# Designing a nanobody against a DUF3718 protein

The target is a DUF3718 domain-containing protein from Pseudidiomarina, possibly a single domain of it.

Target sequence: MLLLAAIGTLLPITPVSAQALSGTDELALVFCTYVRDNDSNRLRSKLRAERLRMRDIYSSVRCNDSSLIQFALRHKSYDIGRYIASSVEPEDIQASGDYEWARQHQLLDNPIGQVLRARLTQ

Starting nanobody: QVQLVESGGGLVQAGGSLRLSCAASGNIRSIYLMGWYRQTPGSQRELVATILLDDGSAAGNTNYVDSVKGRFTISGDNAKNTVYLQMSSLKPEDTAVYYCNLKEPSEGGYGIDDYWGQGTQVTVSS

A model of the two together, with the target as the first chain:
Amino acid sequence: MLLLAAIGTLLPITPVSAQALSGTDELALVFCTYVRDNDSNRLRSKLRAERLRMRDIYSSVRCNDSSLIQFALRHKSYDIGRYIASSVEPEDIQASGDYEWARQHQLLDNPIGQVLRARLTQ
Amino acid sequence: QVQLVESGGGLVQAGGSLRLSCAASGNIRSIYLMGWYRQTPGSQRELVATILLDDGSAAGNTNYVDSVKGRFTISGDNAKNTVYLQMSSLKPEDTAVYYCNLKEPSEGGYGIDDYWGQGTQVTVSS
């Protein structure tokens, strides 16, 4: 009785969470660099190699205090920024505050801003 | 190539403080991850702290192993390509060789290049 309850509640969850946390720094290094360099091809290739989608990592990968979309806007990385903004869920864009952040910094008049506006009607 | 030079290690009493420094030189990209790892004989090298360094930001993302949270602080000086580890409330179990690490995306492919310093000994006596 007691052995079954202890086994069922402790083993499957903890080690996976620890690995995900340690990998986030290397993901931030790679994705923030690709965004700064406007290198959409390397970002897409890295996602394929890791079997990840943008929606899997968008909320957890920050370029310091910036989301990937905000970082792309700051660096005028319009190719990769359009790809990211088209690939993430509208809910994650809203949760990150990306549209309002871009509006406040007067960074909506660009190709990324066009995608952000389009995603607000979804 | 990137070269890393550590300094600031030494012998300290339990409860004391030390400040480690790591200066990076060579051809460094605009975004890189620096950190401190430590190793005792017979064990694998353990992450201590990391900081993401970005030429457009005053503050970097930091990460710490749980055993040092609240006692150690990593910080960076982007102008000097240097990171610091302020270690406070030191314990005998913090005794190790401390290694500086720099990671950056490879120029070709999709990998990460790792660079390591030679290490600096930290010894905490009880």

The site is largely helical, with a loop at R62 to D65. It mixes nonpolar residues (L29, V30, C32, F71) with acidic ones (D25, E26) and basic ones (R36, R42, K46). Numbering is sequential along each chain and follows no antibody scheme.

All structures and effects on binding come from a prediction model's assessment of the interface, not from measurement. Each trial edits the nanobody that is the running best, initially the starting design, and is compared with it.

## 1. I31→F and S57→A

In CDR1, I31 rests against target C32, R36 and F71, while S57 in CDR2 hydrogen-bonds to target N64. The pair of edits is predicted to be strongly deleterious, and the model cannot place the nanobody reliably. The ring may be too bulky, and alanine lacks serine's hydroxyl, but the two effects cannot be separated.

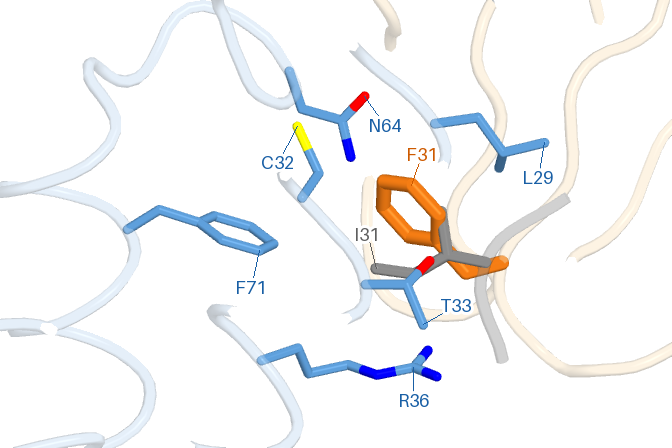
I31→F, with the old side chain gray, the new one orange, and target residues including C32, R36 and F71 blue. These views use one predicted model apiece and draw its polar contacts as dashes; the text goes by what most predictions agree on, which may be fewer bonds.

## 2. L52→Q and A59→Q

Within CDR2, L52 lies against target L29, and A59 grazes target N64. This variant ranks far worse and yields no dependable structure. A polar amide may suit the nonpolar L29 poorly, though the added bulk at position 59 could also matter.

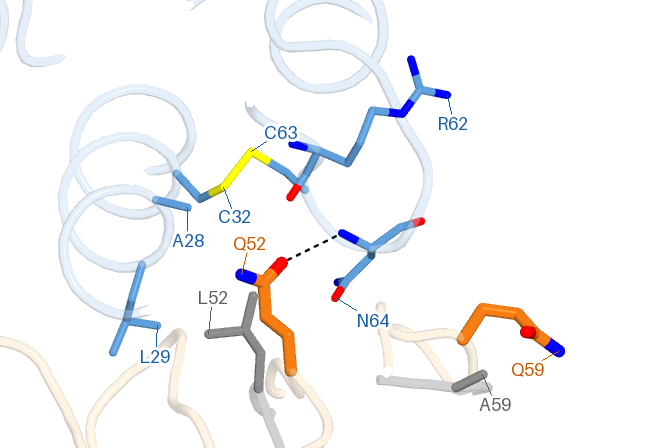
L52→Q and A59→Q with target L29, C32 and N64.

## 3. D54→T and I112→V

D54 in CDR2 contacts target F71, and I112 in CDR3 spans target E26, L29 and V30. The edits are predicted to be beneficial, and both enter the running best. T54 hydrogen-bonds to target N64, while V112 keeps the L29 contact. The new bond may explain the gain, but neither edit is tested alone.

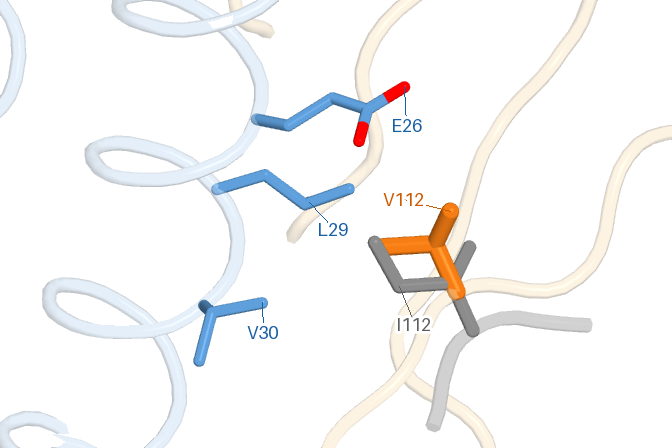
I112→V beside target E26, L29 and V30.

## 4. R29→N, L52→F and Y110→D

R29 in CDR1 forms a salt bridge with target D37, and L52 touches target L29. Y110 in CDR3 lies against target S45 and K46, with a backbone hydrogen bond to K46. Together the edits are predicted to stabilize the complex, and all are carried forward.

N29 hydrogen-bonds to target R36, and D110 retains the backbone bond. F52 covers target A28, L29 and N64, and its backbone bonds to N64. This broader packing may help offset the loss of other contacts, including those from nanobody T50 to target D25 and from nanobody D55 to target R36.

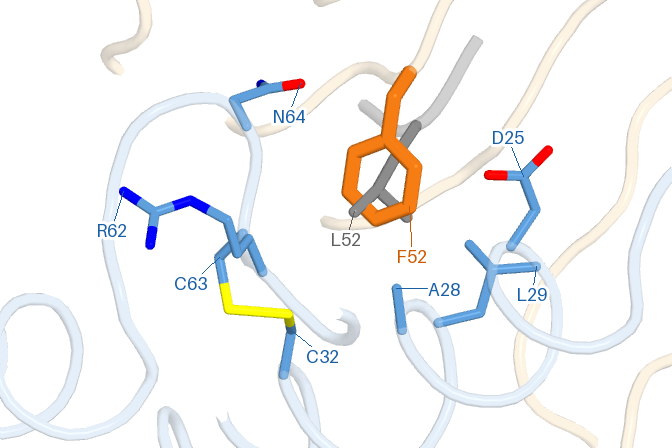
L52→F among target A28, L29, C32 and N64.

## 5. N29→R, I31→M and P105→E

N29 bonds to target R36, I31 meets target C32, R36 and F71, and P105 in CDR3 sits on target L29 and T33. The result is a large predicted loss, with no trustworthy binding geometry. Replacing a rigid proline with a charge beside L29 is one plausible cause, but either CDR1 edit could contribute.

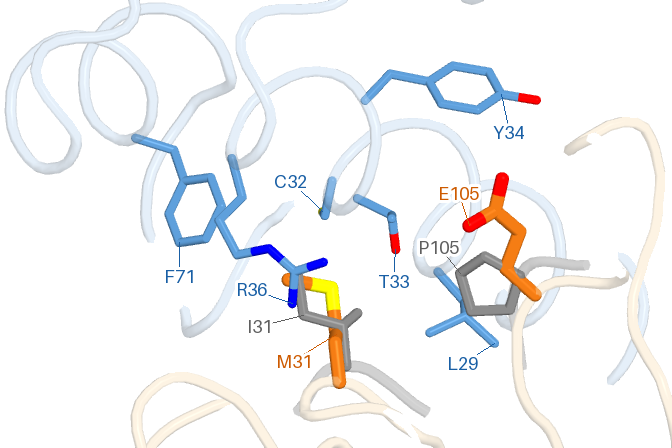
I31→M and P105→E with target L29, T33, R36 and F71.

## 6. I31→L

Leucine, an isomer, replaces the isoleucine lying against target C32, R36 and F71. The design is inferior by the score. L31 keeps those partners and adds T33, but other contacts rearrange: some form, while nanobody L33 leaves target L29 and F52 leaves target N64. Moving the side-chain branch may disturb neighboring packing.

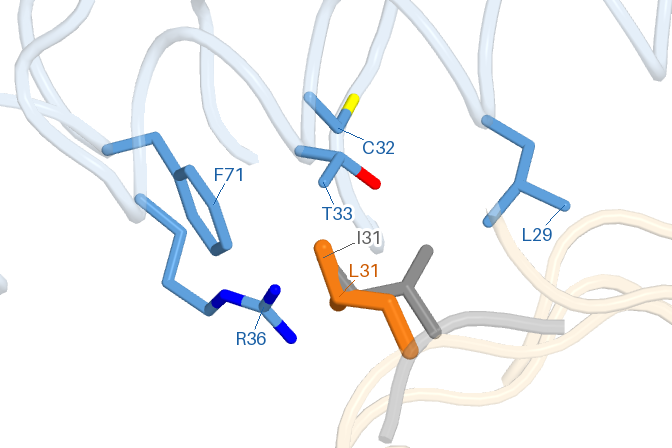
I31→L near target C32, T33, R36 and F71.

## 7. I31→S

A small polar residue now takes the place of I31 against target C32, R36 and F71. This single edit is predicted to destabilize the complex greatly. No reliable structure emerges, but serine probably offers too little nonpolar surface for this patch.

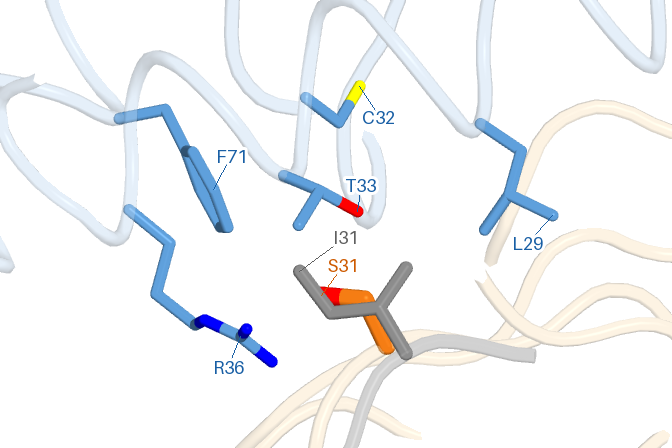
I31→S with target C32, R36 and F71.

## 8. N29→R, I31→L and P105→I

N29 bonds to target R36, I31 contacts target C32, R36 and F71, and P105 touches target L29 and T33. The combination ranks worse. R29 finds no lasting partner, L31 keeps isoleucine's contacts, and I105 trades target L29 for Y34. Nanobody L33 and F52 lose packing as in trial 6, so I31→L may account for part of the result.

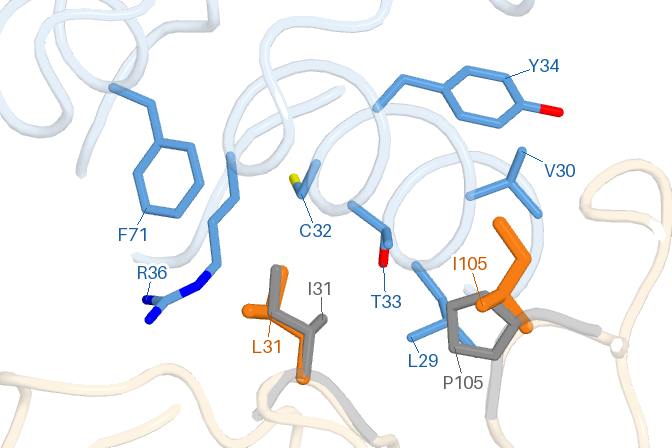
I31→L and P105→I with target L29, T33, Y34 and F71.

## 9. T50→E, F52→I and V112→I

T50 in CDR2 has no consistent partner here, F52 covers target A28, L29 and N64, and V112 touches target E26 and L29. The set is predicted to be strongly deleterious, and the binding geometry is uncertain. E50 might repel the nearby target D25, and isoleucine may not replace the ring's broad surface.

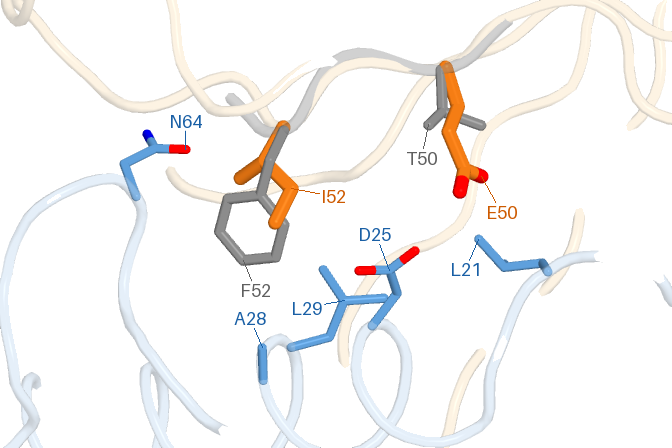
F52→I and T50→E laid onto the earlier design's pose, with target D25, A28, L29 and N64.

## 10. L33→I, F52→L and T54→D

L33 in CDR1 rests on target D25 and L29, F52 covers target A28, L29 and N64, and T54 now only brushes N64. The variant is far inferior by the score. The nanobody shifts, with I33 keeping its partners, D54 touching N64, and L52 reaching only target C63. Loss of the ring's packing is a possible cause, although no edit is isolated.

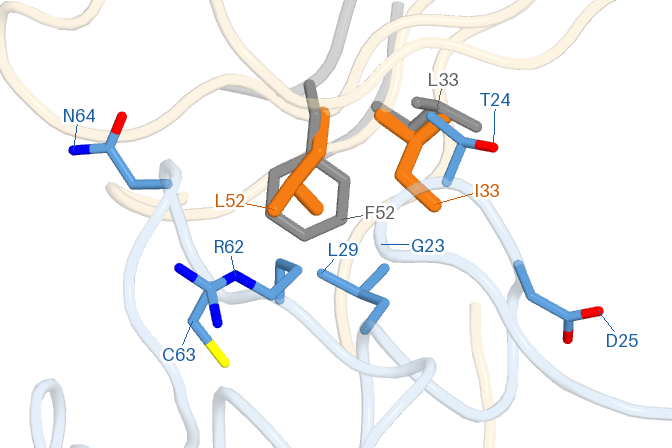
F52→L and L33→I with target D25, L29, C63 and N64.

## 11. I31→Q

Glutamine brings an amide to where I31 meets target C32, R36 and F71. A large predicted loss follows. Q31 hydrogen-bonds to target T33 but leaves C32, and the nanobody moves, losing the backbone bonds from F52 and N61 to target N64. As with serine, a polar group seems a poor substitute for nonpolar packing here.

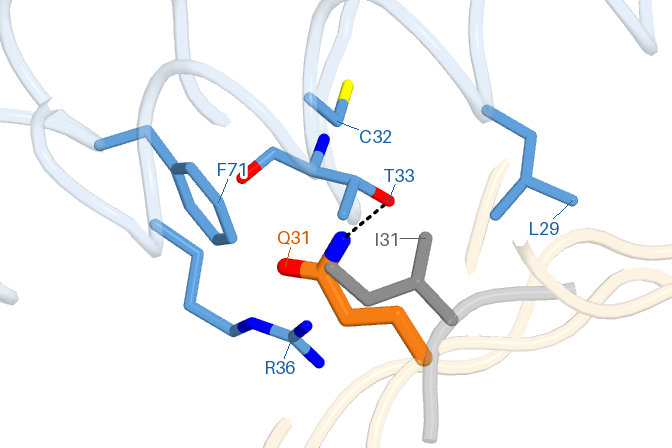
I31→Q near target C32, T33, R36 and F71.

## 12. T54→E

A longer, acidic side chain replaces T54, which only skims target N64. The edit is predicted to be strongly beneficial and joins the running best. E54 forms a salt bridge with target R74, hydrogen-bonds to N64 and H75, and lies against N64 and F71.

The nanobody also repositions: T50 regains its bond to target D25, F52 reaches target C32, and I31 exchanges target R36 and F71 for T33. Glutamate's reach probably matters as well as its charge, since the shorter aspartate makes no such bridge in earlier designs.

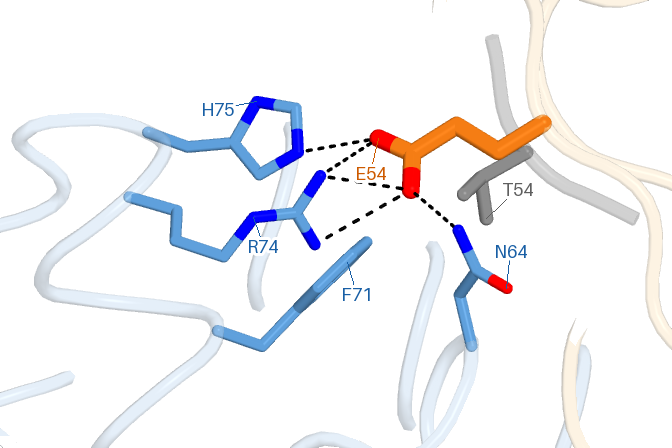
T54→E with target N64, F71, R74 and H75, the old nanobody laid onto the new pose.

## 13. N29→D

The amide of N29, hydrogen-bonded to target R36, becomes a carboxylate. The edit is predicted to be neutral, so N29 stays. D29 forms a salt bridge with R36, but the cost of stripping water from the charges may cancel the benefit.

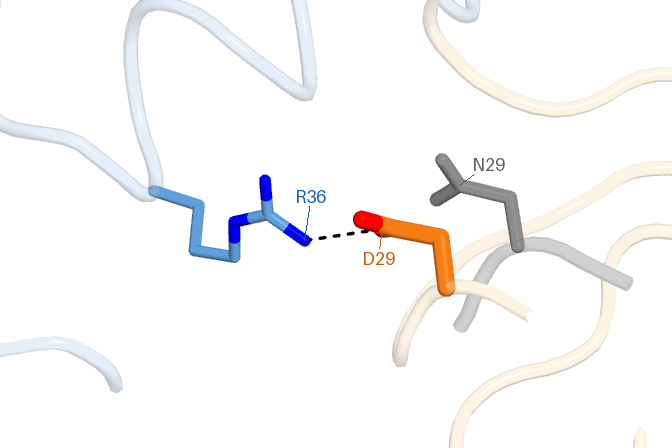
N29→D beside target R36.

## 14. I31→L

Leucine is tried again, with I31 now touching target L29, C32 and T33. It ranks about the same and is not kept. L31 contacts target C32, R36 and F71. The contrast with trial 6 suggests that the interface with E54 is more tolerant of side-chain shape here.

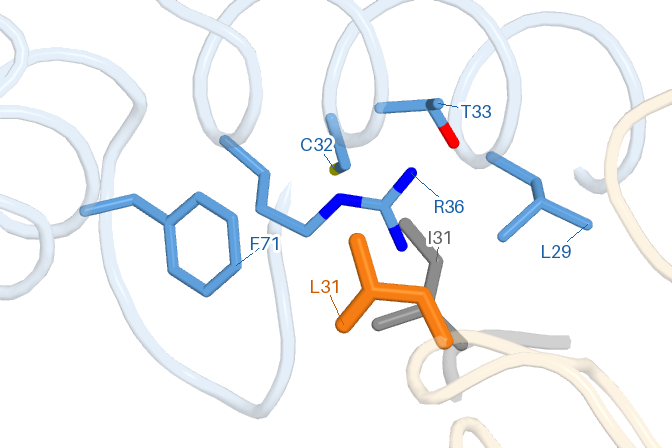
I31→L with target L29, C32, T33, R36 and F71.

## 15. E104→F, G108→E and D114→K

In CDR3, E104 grazes target L29, the G108 backbone bonds to target R42, and D114 sits near the like-charged target E26. The edits are predicted to destabilize the complex greatly and are dropped.

K114 gains a salt bridge with E26, while F104 still hardly meets L29. E108 has no stable contact, and nanobody G109 takes over the bond to R42. Losing glycine's flexibility may strain the loop, but the contacts do not clearly explain so large a loss.

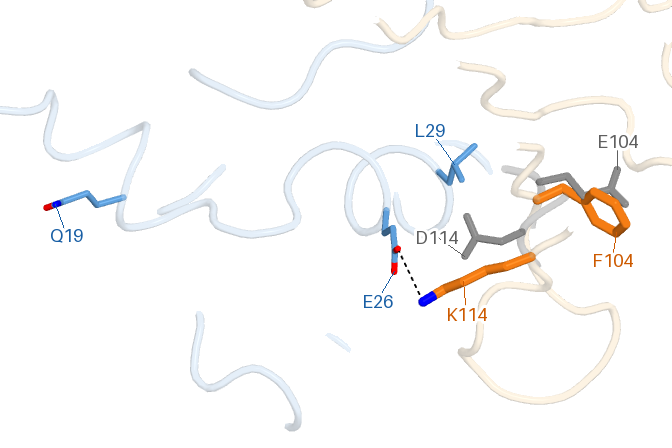
D114→K and E104→F with target Q19, E26 and L29.

## The final design

The overall best comes from trial 12 and ranks far better than the start. Relative to the start, it carries R29→N, L52→F, D54→E, Y110→D and I112→V.

Final sequence: QVQLVESGGGLVQAGGSLRLSCAASGNINSIYLMGWYRQTPGSQRELVATIFLEDGSAAGNTNYVDSVKGRFTISGDNAKNTVYLQMSSLKPEDTAVYYCNLKEPSEGGDGVDDYWGQGTQVTVSS

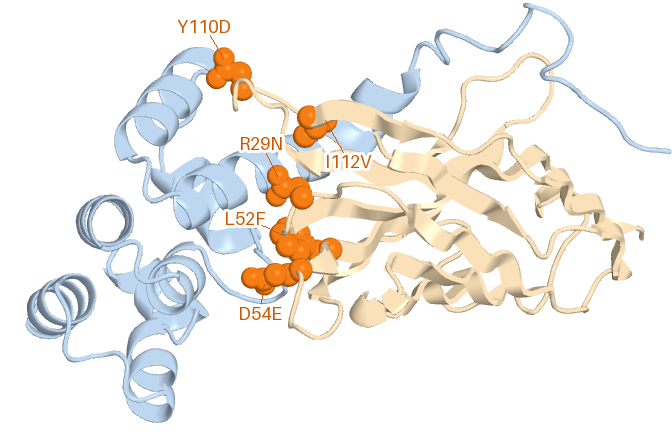
The final complex, with the target pale blue, the nanobody pale orange, and side chains that differ from the start as orange spheres.

## What this target wants from a binder

The predictions favor a nonpolar center, with nanobody I31, L33, F52 and P105 gathered around target L29. Position 31 does best with a medium-sized aliphatic side chain: isoleucine, or equally leucine once E54 is present. An aromatic ring at 52 and proline at 105 also appear favored, though that evidence comes only from combined edits.

Around this center, the clearest predicted gain is glutamate at 54, long enough to reach target R74 and H75. Nanobody N29 and S30 hydrogen-bond to target R36, and aspartate serves about as well at 29. Nanobody T50 and K103 pair with target D25 and E26, respectively, while backbone bonds hold target N64, R42 and K46.

The predictions argue against polar residues at 31 and, less certainly, against glutamate at 50, 105 or 108. An added salt bridge or hydrogen bond does not by itself ensure a predicted gain.